The target is the uncharacterized protein AF_0307 from Archaeoglobus fulgidus.

Target sequence: GSAVDYILEKNFGDRFVKKEFKLWPYYENIKEVIKWIENESDAVAFSSHTARLFDSTLLERRGIKIIPIIFVRHPIIRIHSAYHYERKQVDIFRPGPVIARNTDFKGYVEIRLAIPRQEFNVSNFHVFRLADMLHGEKNMKPLEKALIALKRLPFIGLVEEFEKSMTKLEETVREYFPEFKASVIRTNVQFSPDMPLEERLKIIKNEVGKDFYKKLMEINEEDMVLWEKVVDMYKEGF

Starting nanobody binder, numbered sequentially along its chain: EVQLLESGGGEVQPGGSLRLSCAASGFTFSNYAISWYRQAPGKQREWVSTISSGGSTFYAESVKGRFTISRDNAKNTLYLQMSSLRAEDTAVYYCAKLSYRYGSSTWYDYWGQGTLVTVKP

Backbone model:
Amino acid sequence: GSAVDYILEKNFGDRFVKKEFKLWPYYENIKEVIKWIENESDAVAFSSHTARLFDSTLLERRGIKIIPIIFVRHPIIRIHSAYHYERKQVDIFRPGPVIARNTDFKGYVEIRLAIPRQEFNVSNFHVFRLADMLHGEKNMKPLEKALIALKRLPFIGLVEEFEKSMTKLEETVREYFPEFKASVIRTNVQFSPDMPLEERLKIIKNEVGKDFYKKLMEINEEDMVLWEKVVDMYKEGF
Amino acid sequence: EVQLLESGGGEVQPGGSLRLSCAASGFTFSNYAISWYRQAPGKQREWVSTISSGGSTFYAESVKGRFTISRDNAKNTLYLQMSSLRAEDTAVYYCAKLSYRYGSSTWYDYWGQGTLVTVKP
């Protein structure tokens, strides 16, 4: 997210680059992402909302080590936050902001589910993105791919434990960049927990109604499994 | 049992108009978004338009400005008013309801049988 982009910019300056890609088809996406990484020979940090995850061995054979920086968040909170963020955007071309500005939250979910190739924005988003690491495994279920990817990643962040995530990020990145600092934004934008997760979920449940909330949970069931796994990892100090 | 019954298809000249209807039963119509999709021979089914449970309307770029989706919750009926029809609008048109059932491979378990719209060349 934007906090991570800010951290990367502060640490790497003009060696931090951003780019967006067409999400579909998968193999054209990763071809362009790999080309971007190779062509930006002076850059060391890369940010994209639309770059899809791939098996890091594709670049390791070319001498490039990749450290993906990926965060997970409670899936219902993530979707609700995405709605409110996109609702504030003035973009008239991307479907997310256009939909968000023109409907309530329930409608935002309903419309995104109806439009082909947009349902992952409101259904099992994290599983969708992580499963890309094993995209070629056609006989494997998306959640299974995502859990294997989780085990292989050098870093996974948990938005609900942002401070612990920043400490872990520092440890991971400092192996390669000893001066790396993730604490640069800690005092500026860190939210004190003034509302427990369960209370935030209750507000959303009241907003969309009991029946739709049950639907929302069902279509994010795999993300719930993934999220709970990461929560447990952070409780155990992995 | 959820039922969705499309009607109103037919043959029309380019530039013409048609109004499609979808009669819904077996669920609380006003609580759900309902969509129109279409499928031309040999092509993938494509999204045409959706009206949310709250009445907000959205359209595929290819039909925006020419098609109008609406609903009558008192009659449990979805409509698609099509105008300025073109040859590329020829397809079977389907209405669809969002699924709440666990284990579905698609979000839409409930589809109508479809109604054919033919725009003559």

All structures and binding effects described here are computed, and none has been measured.

## Variant 1

What does p.Phe58Asn/p.Arg101Thr do to the starting binder?

It brings a large predicted loss. In the binder's CDR2 loop, Phe58 lies against target Ile99, Asn102, Thr103 and Ile111, whereas the smaller, polar asparagine keeps only Ile111. In CDR3, Arg101 grazes target Glu218, and threonine finds no lasting partner. Losing the ring or the positive charge could matter. The starting sequence remains the working design.

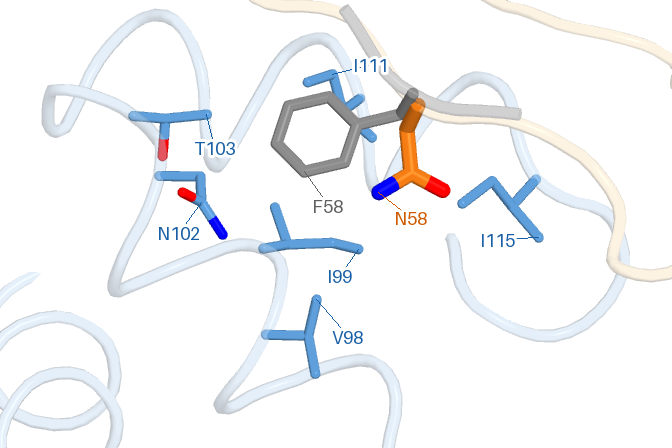
Binder change p.Phe58Asn is shown with the old side chain gray, the new one orange, and target residues including Ile99 and Ile111 blue. Throughout, dashed lines are the polar contacts of just the one model drawn; the text counts only contacts that most of the models share.

## Variant 2

How does p.Phe58Asn/p.Tyr108Phe fare?

This pair slightly underperforms in silico and is dropped. Binder Asn58 again keeps only target Ile111, while binder Ser56 gains contact with target Thr103. Neither ring at CDR3 position 108 steadily touches the target. The milder result suggests that Asn58 alone does not account for the large loss in variant 1.

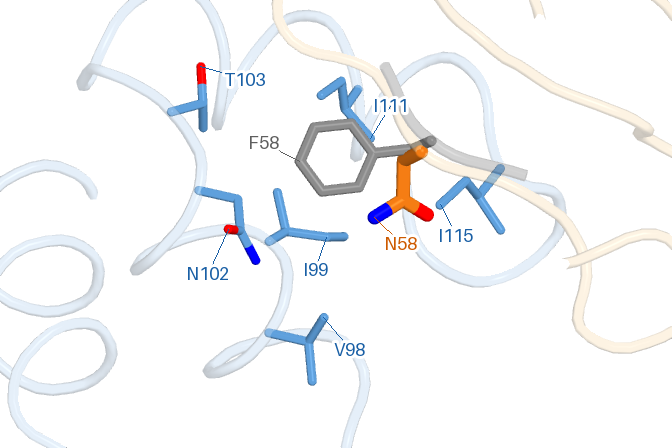
Binder change p.Phe58Asn appears beside target Ile99, Asn102, Thr103 and Ile111.

## Variant 3

What happens with p.Phe58Asn/p.Leu98Ile?

The result is a slight predicted gain, and both changes enter the working design. Binder Asn58 and Ser56 behave as in variant 2. At CDR3 position 98, contact moves from target Leu113 to Ala114. Isoleucine branches closer to the backbone than leucine, which may explain the shift, but neither change can be credited separately.

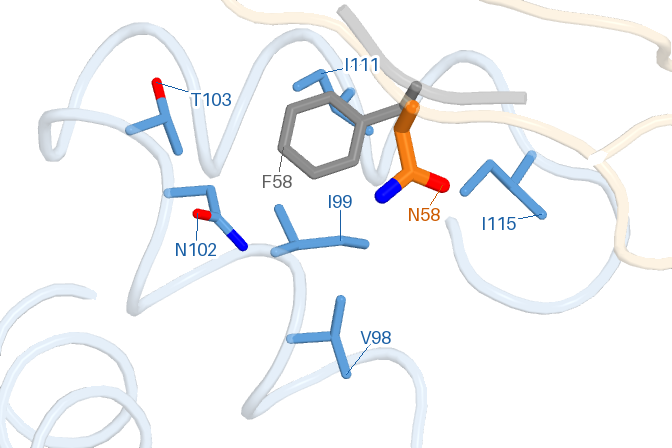
Target Ile99, Thr103, Ile111 and Ile115 are drawn around binder change p.Phe58Asn.

## Variant 4

How does p.Ile98Leu/p.Ser105Thr compare with the working design?

It probably underperforms in silico, so it is not kept. Binder Ile98 rests on target Ala114, while the restored leucine only brushes target Leu113. Neither serine nor threonine at CDR3 position 105 makes a stable contact. Looser packing at binder position 98 could explain a loss.

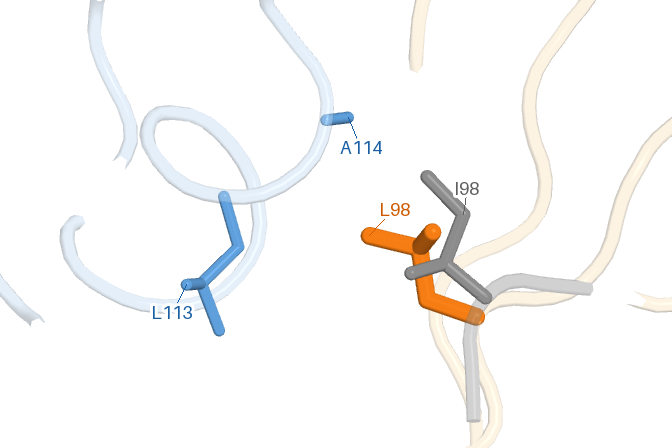
Binder change p.Ile98Leu is shown with target Leu113 and Ala114.

## Variant 5

What follows from p.Tyr32Asn/p.Thr50Met?

A large predicted loss rules this pair out. In the working design, CDR1 Tyr32 hydrogen-bonds to target Lys215, and CDR2 Thr50 sits against target Ile111 and Ala114. The variant cannot be placed reliably on the target, so its contacts are unknown. Asparagine may be too short to keep the bond, or methionine too long for the space against the helix.

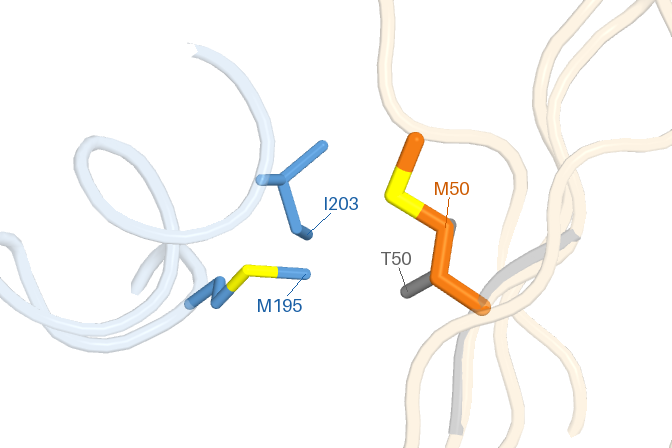
Binder change p.Thr50Met is shown with target Met195 and Ile203, with the old binder laid onto the new pose.

## Variant 6

What is the effect of p.Asn58Thr/p.Ile98Leu?

There is a slight predicted loss, and the working design stands. Binder Thr58 reaches target Ile115 as well as Ile111, while position 98 trades target Ala114 for Glu110. Hydrogen bonds also rearrange: binder Tyr37 and Ser56 lose theirs to the target's Ala114 backbone and Thr103, while binder Asn31 and Tyr100 gain bonds to target Lys106 and Glu110. This mixed exchange points to no single cause.

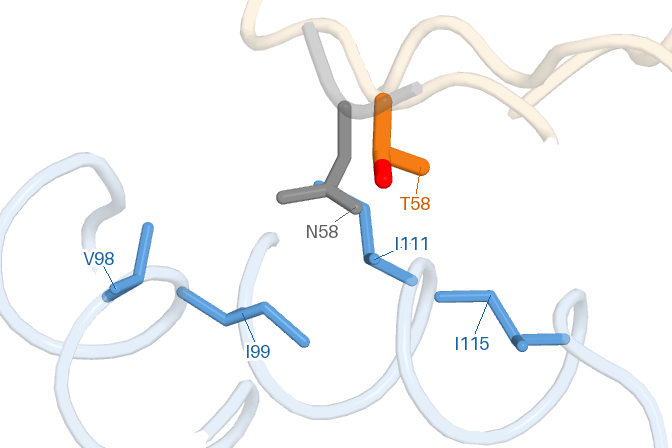
Binder change p.Asn58Thr appears with target Val98, Ile99, Ile111 and Ile115.

## Variant 7

How does the binder respond to p.Ile98Leu/p.Tyr100Trp?

It slightly outperforms the working design in silico and takes its place. In CDR3, Tyr100 touches target Leu113, Lys215 and Ile219, and tryptophan keeps these while adding Phe212. Its larger ring system plausibly covers more of this mostly nonpolar helical surface, to which lysine can contribute its hydrocarbon stem. Binder position 98 also shifts, from target Ala114 to Glu110 and Leu113, so the gain belongs to the pair.

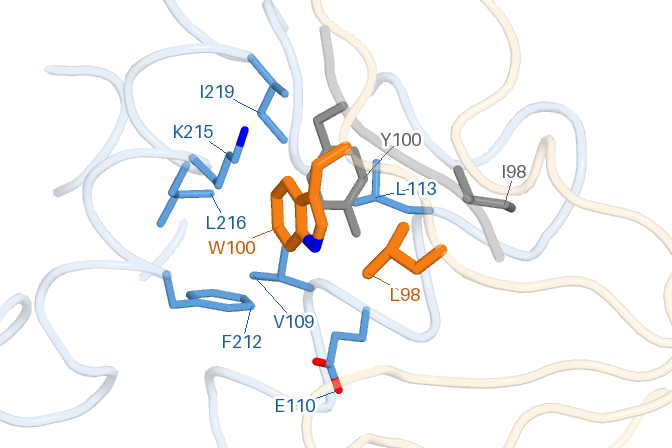
Binder changes p.Ile98Leu/p.Tyr100Trp are shown with target Glu110, Leu113, Phe212, Lys215 and Ile219.

## Variant 8

What comes of p.Lys97Arg/p.Trp100Tyr?

The variant underperforms in silico and is set aside. Neither lysine nor arginine at CDR3 position 97 engages the target steadily. Binder Tyr100 retains target Leu113 and Ile219 but gives up Phe212 and Lys215. Reduced coverage by the smaller ring is a likely explanation, although an indirect effect of binder Arg97 remains possible.

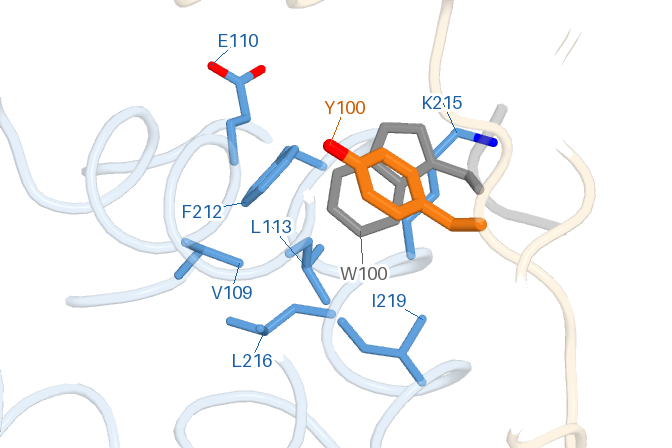
Binder change p.Trp100Tyr is drawn beside target Leu113, Phe212, Lys215 and Ile219.

## Variant 9

Where does p.Asn58Ile/p.Trp100Tyr lead?

It leads to a predicted loss, and neither change is kept. Binder Ile58 adds target Ile99 and Ile115 to Ile111. Binder Tyr100 gains a hydrogen bond to target Glu110 but loses Ile219. Meanwhile, binder Trp47 and Thr50 lose contact with target Ala114 and Ile111, respectively. Extra nonpolar contact at one position may therefore come at the expense of packing nearby.

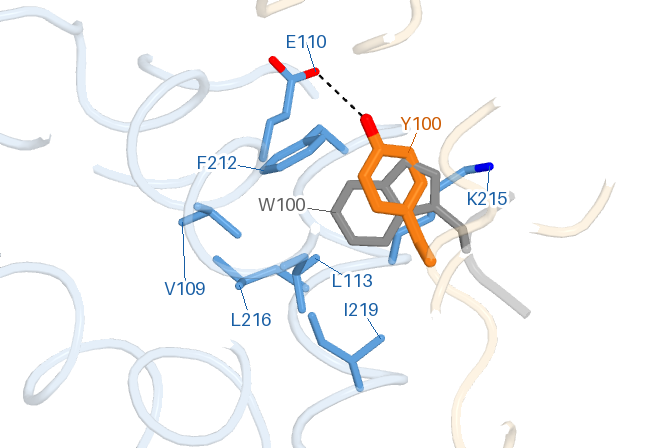
Target Glu110, Leu113, Phe212, Lys215 and Ile219 accompany binder change p.Trp100Tyr.

## Variant 10

What does p.Thr50Phe/p.Trp100Tyr do?

This combination underperforms by a wide margin in silico and is discarded. Binder Thr50 normally meets target Ile111 and Ala114, and Trp100 covers the patch around target Phe212, but the variant has no trustworthy modelled placement. Other designs with Tyr100 do settle on the target, so crowding by binder Phe50 is the likelier cause. That reading also fits the methionine in variant 5.

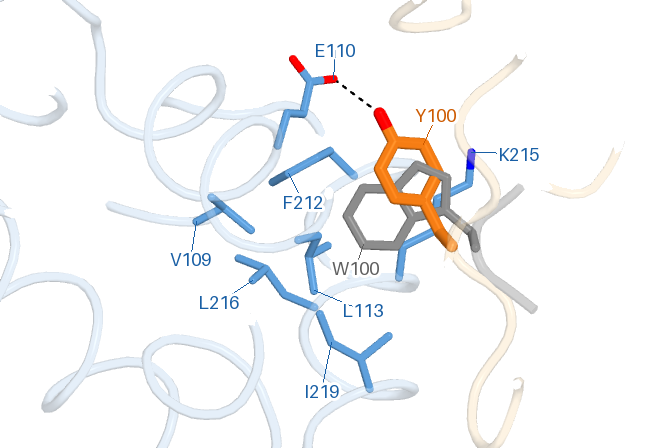
Binder change p.Trp100Tyr is shown with target Val109, Leu113, Phe212 and Ile219.

## Variant 11

How does p.Thr50Val/p.Tyr102Arg turn out?

A predicted gain makes this the working design. Valine is about the size of threonine, with a methyl in place of the hydroxyl. Binder Val50 keeps target Ile111 and Ala114 and may suit these nonpolar partners better. In CDR3, Tyr102 gives up its hydrogen bond and packing with target Glu221, and arginine only skims target Glu119.

Binder Ser52 and Asn58 gain contact with target Ile111 and Ile115, respectively, while framework Tyr37 and Trp47 release target Ala114. Better CDR2 packing could contribute, as could arginine's charge near the target's glutamates, but the two effects are not separated.

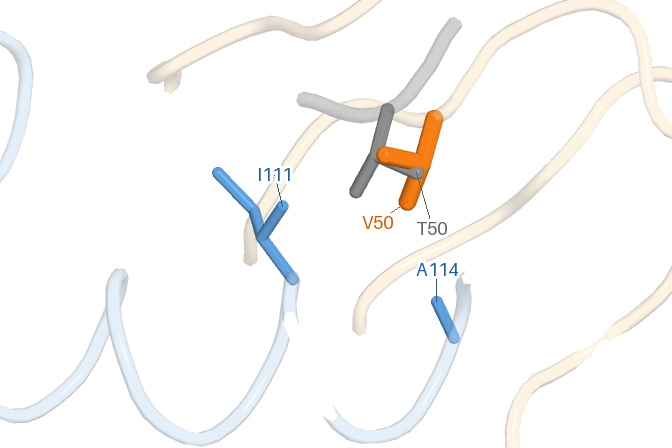
Binder change p.Thr50Val appears next to target Ile111 and Ala114.

## Variant 12

What results from p.Asn58Tyr/p.Trp100Tyr/p.Arg102Tyr?

Together they give a predicted loss, leaving the working design as it is. Binder Tyr58 extends beyond target Ile111 and Ile115 to Pro95, Val98 and Ile99. Binder Tyr102 meets target Asn124 and hydrogen-bonds to Glu222. At binder position 100, however, contact with target Val109 and Ile219 disappears. Reaching more of the target does not by itself improve predicted binding.

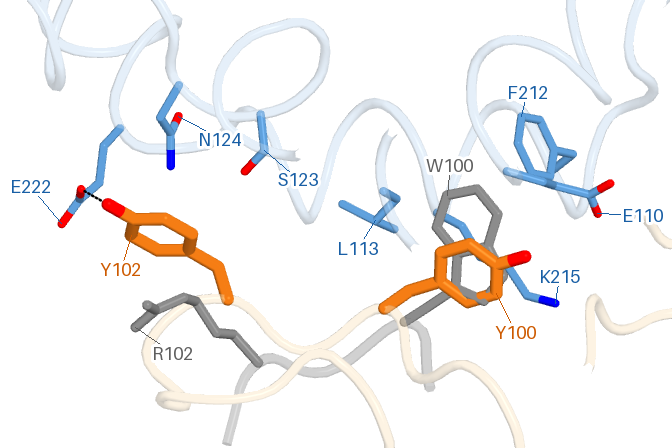
Binder changes p.Trp100Tyr/p.Arg102Tyr are drawn with target Leu113, Asn124, Phe212, Lys215 and Glu222.

## Variant 13

What about p.Trp100Tyr/p.Arg102Tyr on its own?

The predicted loss is slight, and the pair is not adopted. Binder Tyr100 again loses target Val109 and Ile219. New hydrogen bonds from binder Tyr100 to target Glu110 and from binder Tyr102 to target Glu222 apparently do not fully compensate. Variant 12 differs only by carrying Tyr58, so its greater loss suggests that asparagine suits that position better here.

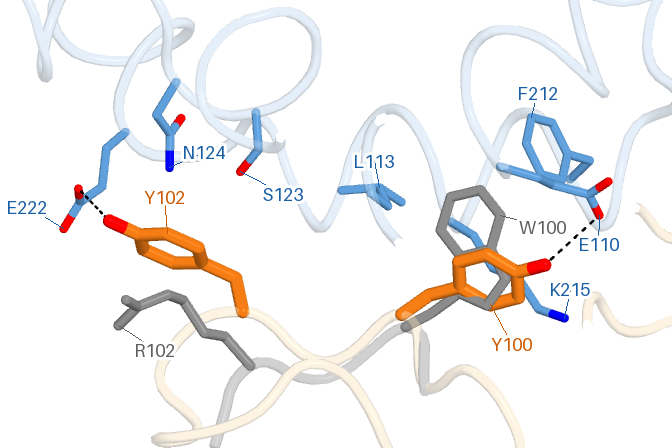
Binder changes p.Trp100Tyr/p.Arg102Tyr appear with target Glu110, Leu113, Phe212 and Glu222.

## Variant 14

How does p.Ala33His/p.Ser53His affect the binder?

It causes a large predicted loss and is rejected. Both original residues engage target Glu110: CDR1 Ala33 lies against it, and CDR2 Ser53 hydrogen-bonds to it through both backbone and side chain. With the histidines, the binder's position is too uncertain to assign contacts. One or both rings may crowd the glutamate and disrupt those bonds.

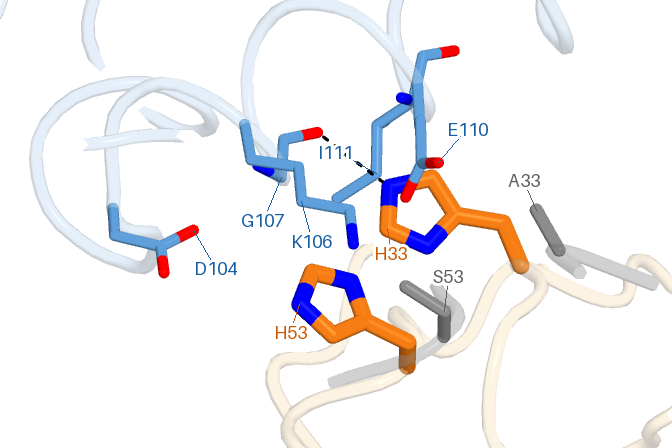
Binder changes p.Ala33His/p.Ser53His are shown with target Lys106, Gly107, Glu110 and Ile111.

## Variant 15

What happens with p.Pro121Ser?

Predicted binding is essentially unchanged, and the working design keeps proline. This framework position ends the binder chain, and neither side chain holds a contact with the target. A hydrogen bond appears between binder Tyr32 and target Lys215, with no evident link to the change.

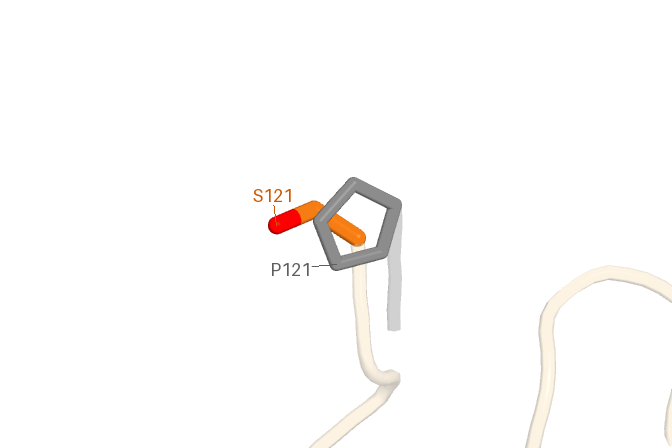
Binder change p.Pro121Ser is shown with no target residue close enough to draw.

## What the target wants from a binder

The best design overall is variant 11, which far outperforms the starting binder in silico and differs from it by p.Thr50Val/p.Phe58Asn/p.Tyr100Trp/p.Tyr102Arg.

Final sequence: EVQLLESGGGEVQPGGSLRLSCAASGFTFSNYAISWYRQAPGKQREWVSVISSGGSTNYAESVKGRFTISRDNAKNTLYLQMSSLRAEDTAVYYCAKLSWRRGSSTWYDYWGQGTLVTVKP

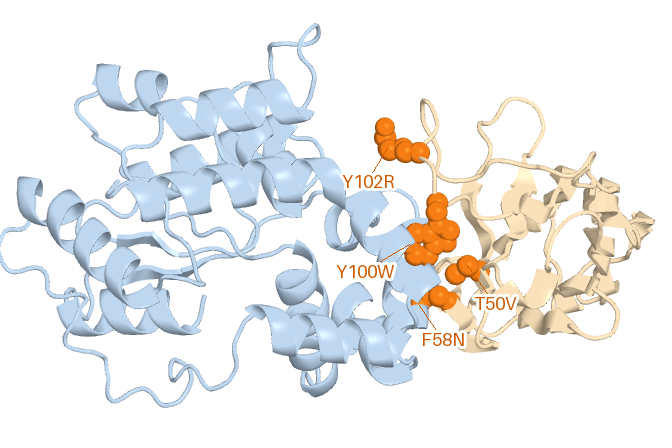
The whole final complex shows the target pale blue, the binder pale orange, and side chains that differ from the start as orange spheres.

The predictions favor small binder residues against target Glu110, Ile111 and Ala114. Binder Ala33, Ser52 and Ser53 gather around the glutamate, with Ser53 supplying hydrogen bonds, while compact, nonpolar Val50 meets the other two. Nearby, binder Ser56 hydrogen-bonds to target Asn102 and Thr103, and a modest Asn58 suffices against target Ile111 and Ile115.

Large aromatic side chains are favored elsewhere. Binder Trp100 spans target Val109, Leu113, Phe212, Lys215 and Ile219. Binder Trp107 and Trp47, neither of which is varied, cover the areas around target Leu113 and Pro116, respectively. Binder Leu98 and Tyr108 complete the packing at target Ala114, and Tyr108 also hydrogen-bonds to its backbone. Binder Arg102 makes little contact, and its role is unresolved.

The predictions argue against bulk at binder position 50, paired histidines at 33 and 53, and a return to tyrosine at 100, though each caution rests on combined changes. Overall, they favor matching side-chain size and polarity to each patch over simply adding contacts or hydrogen bonds.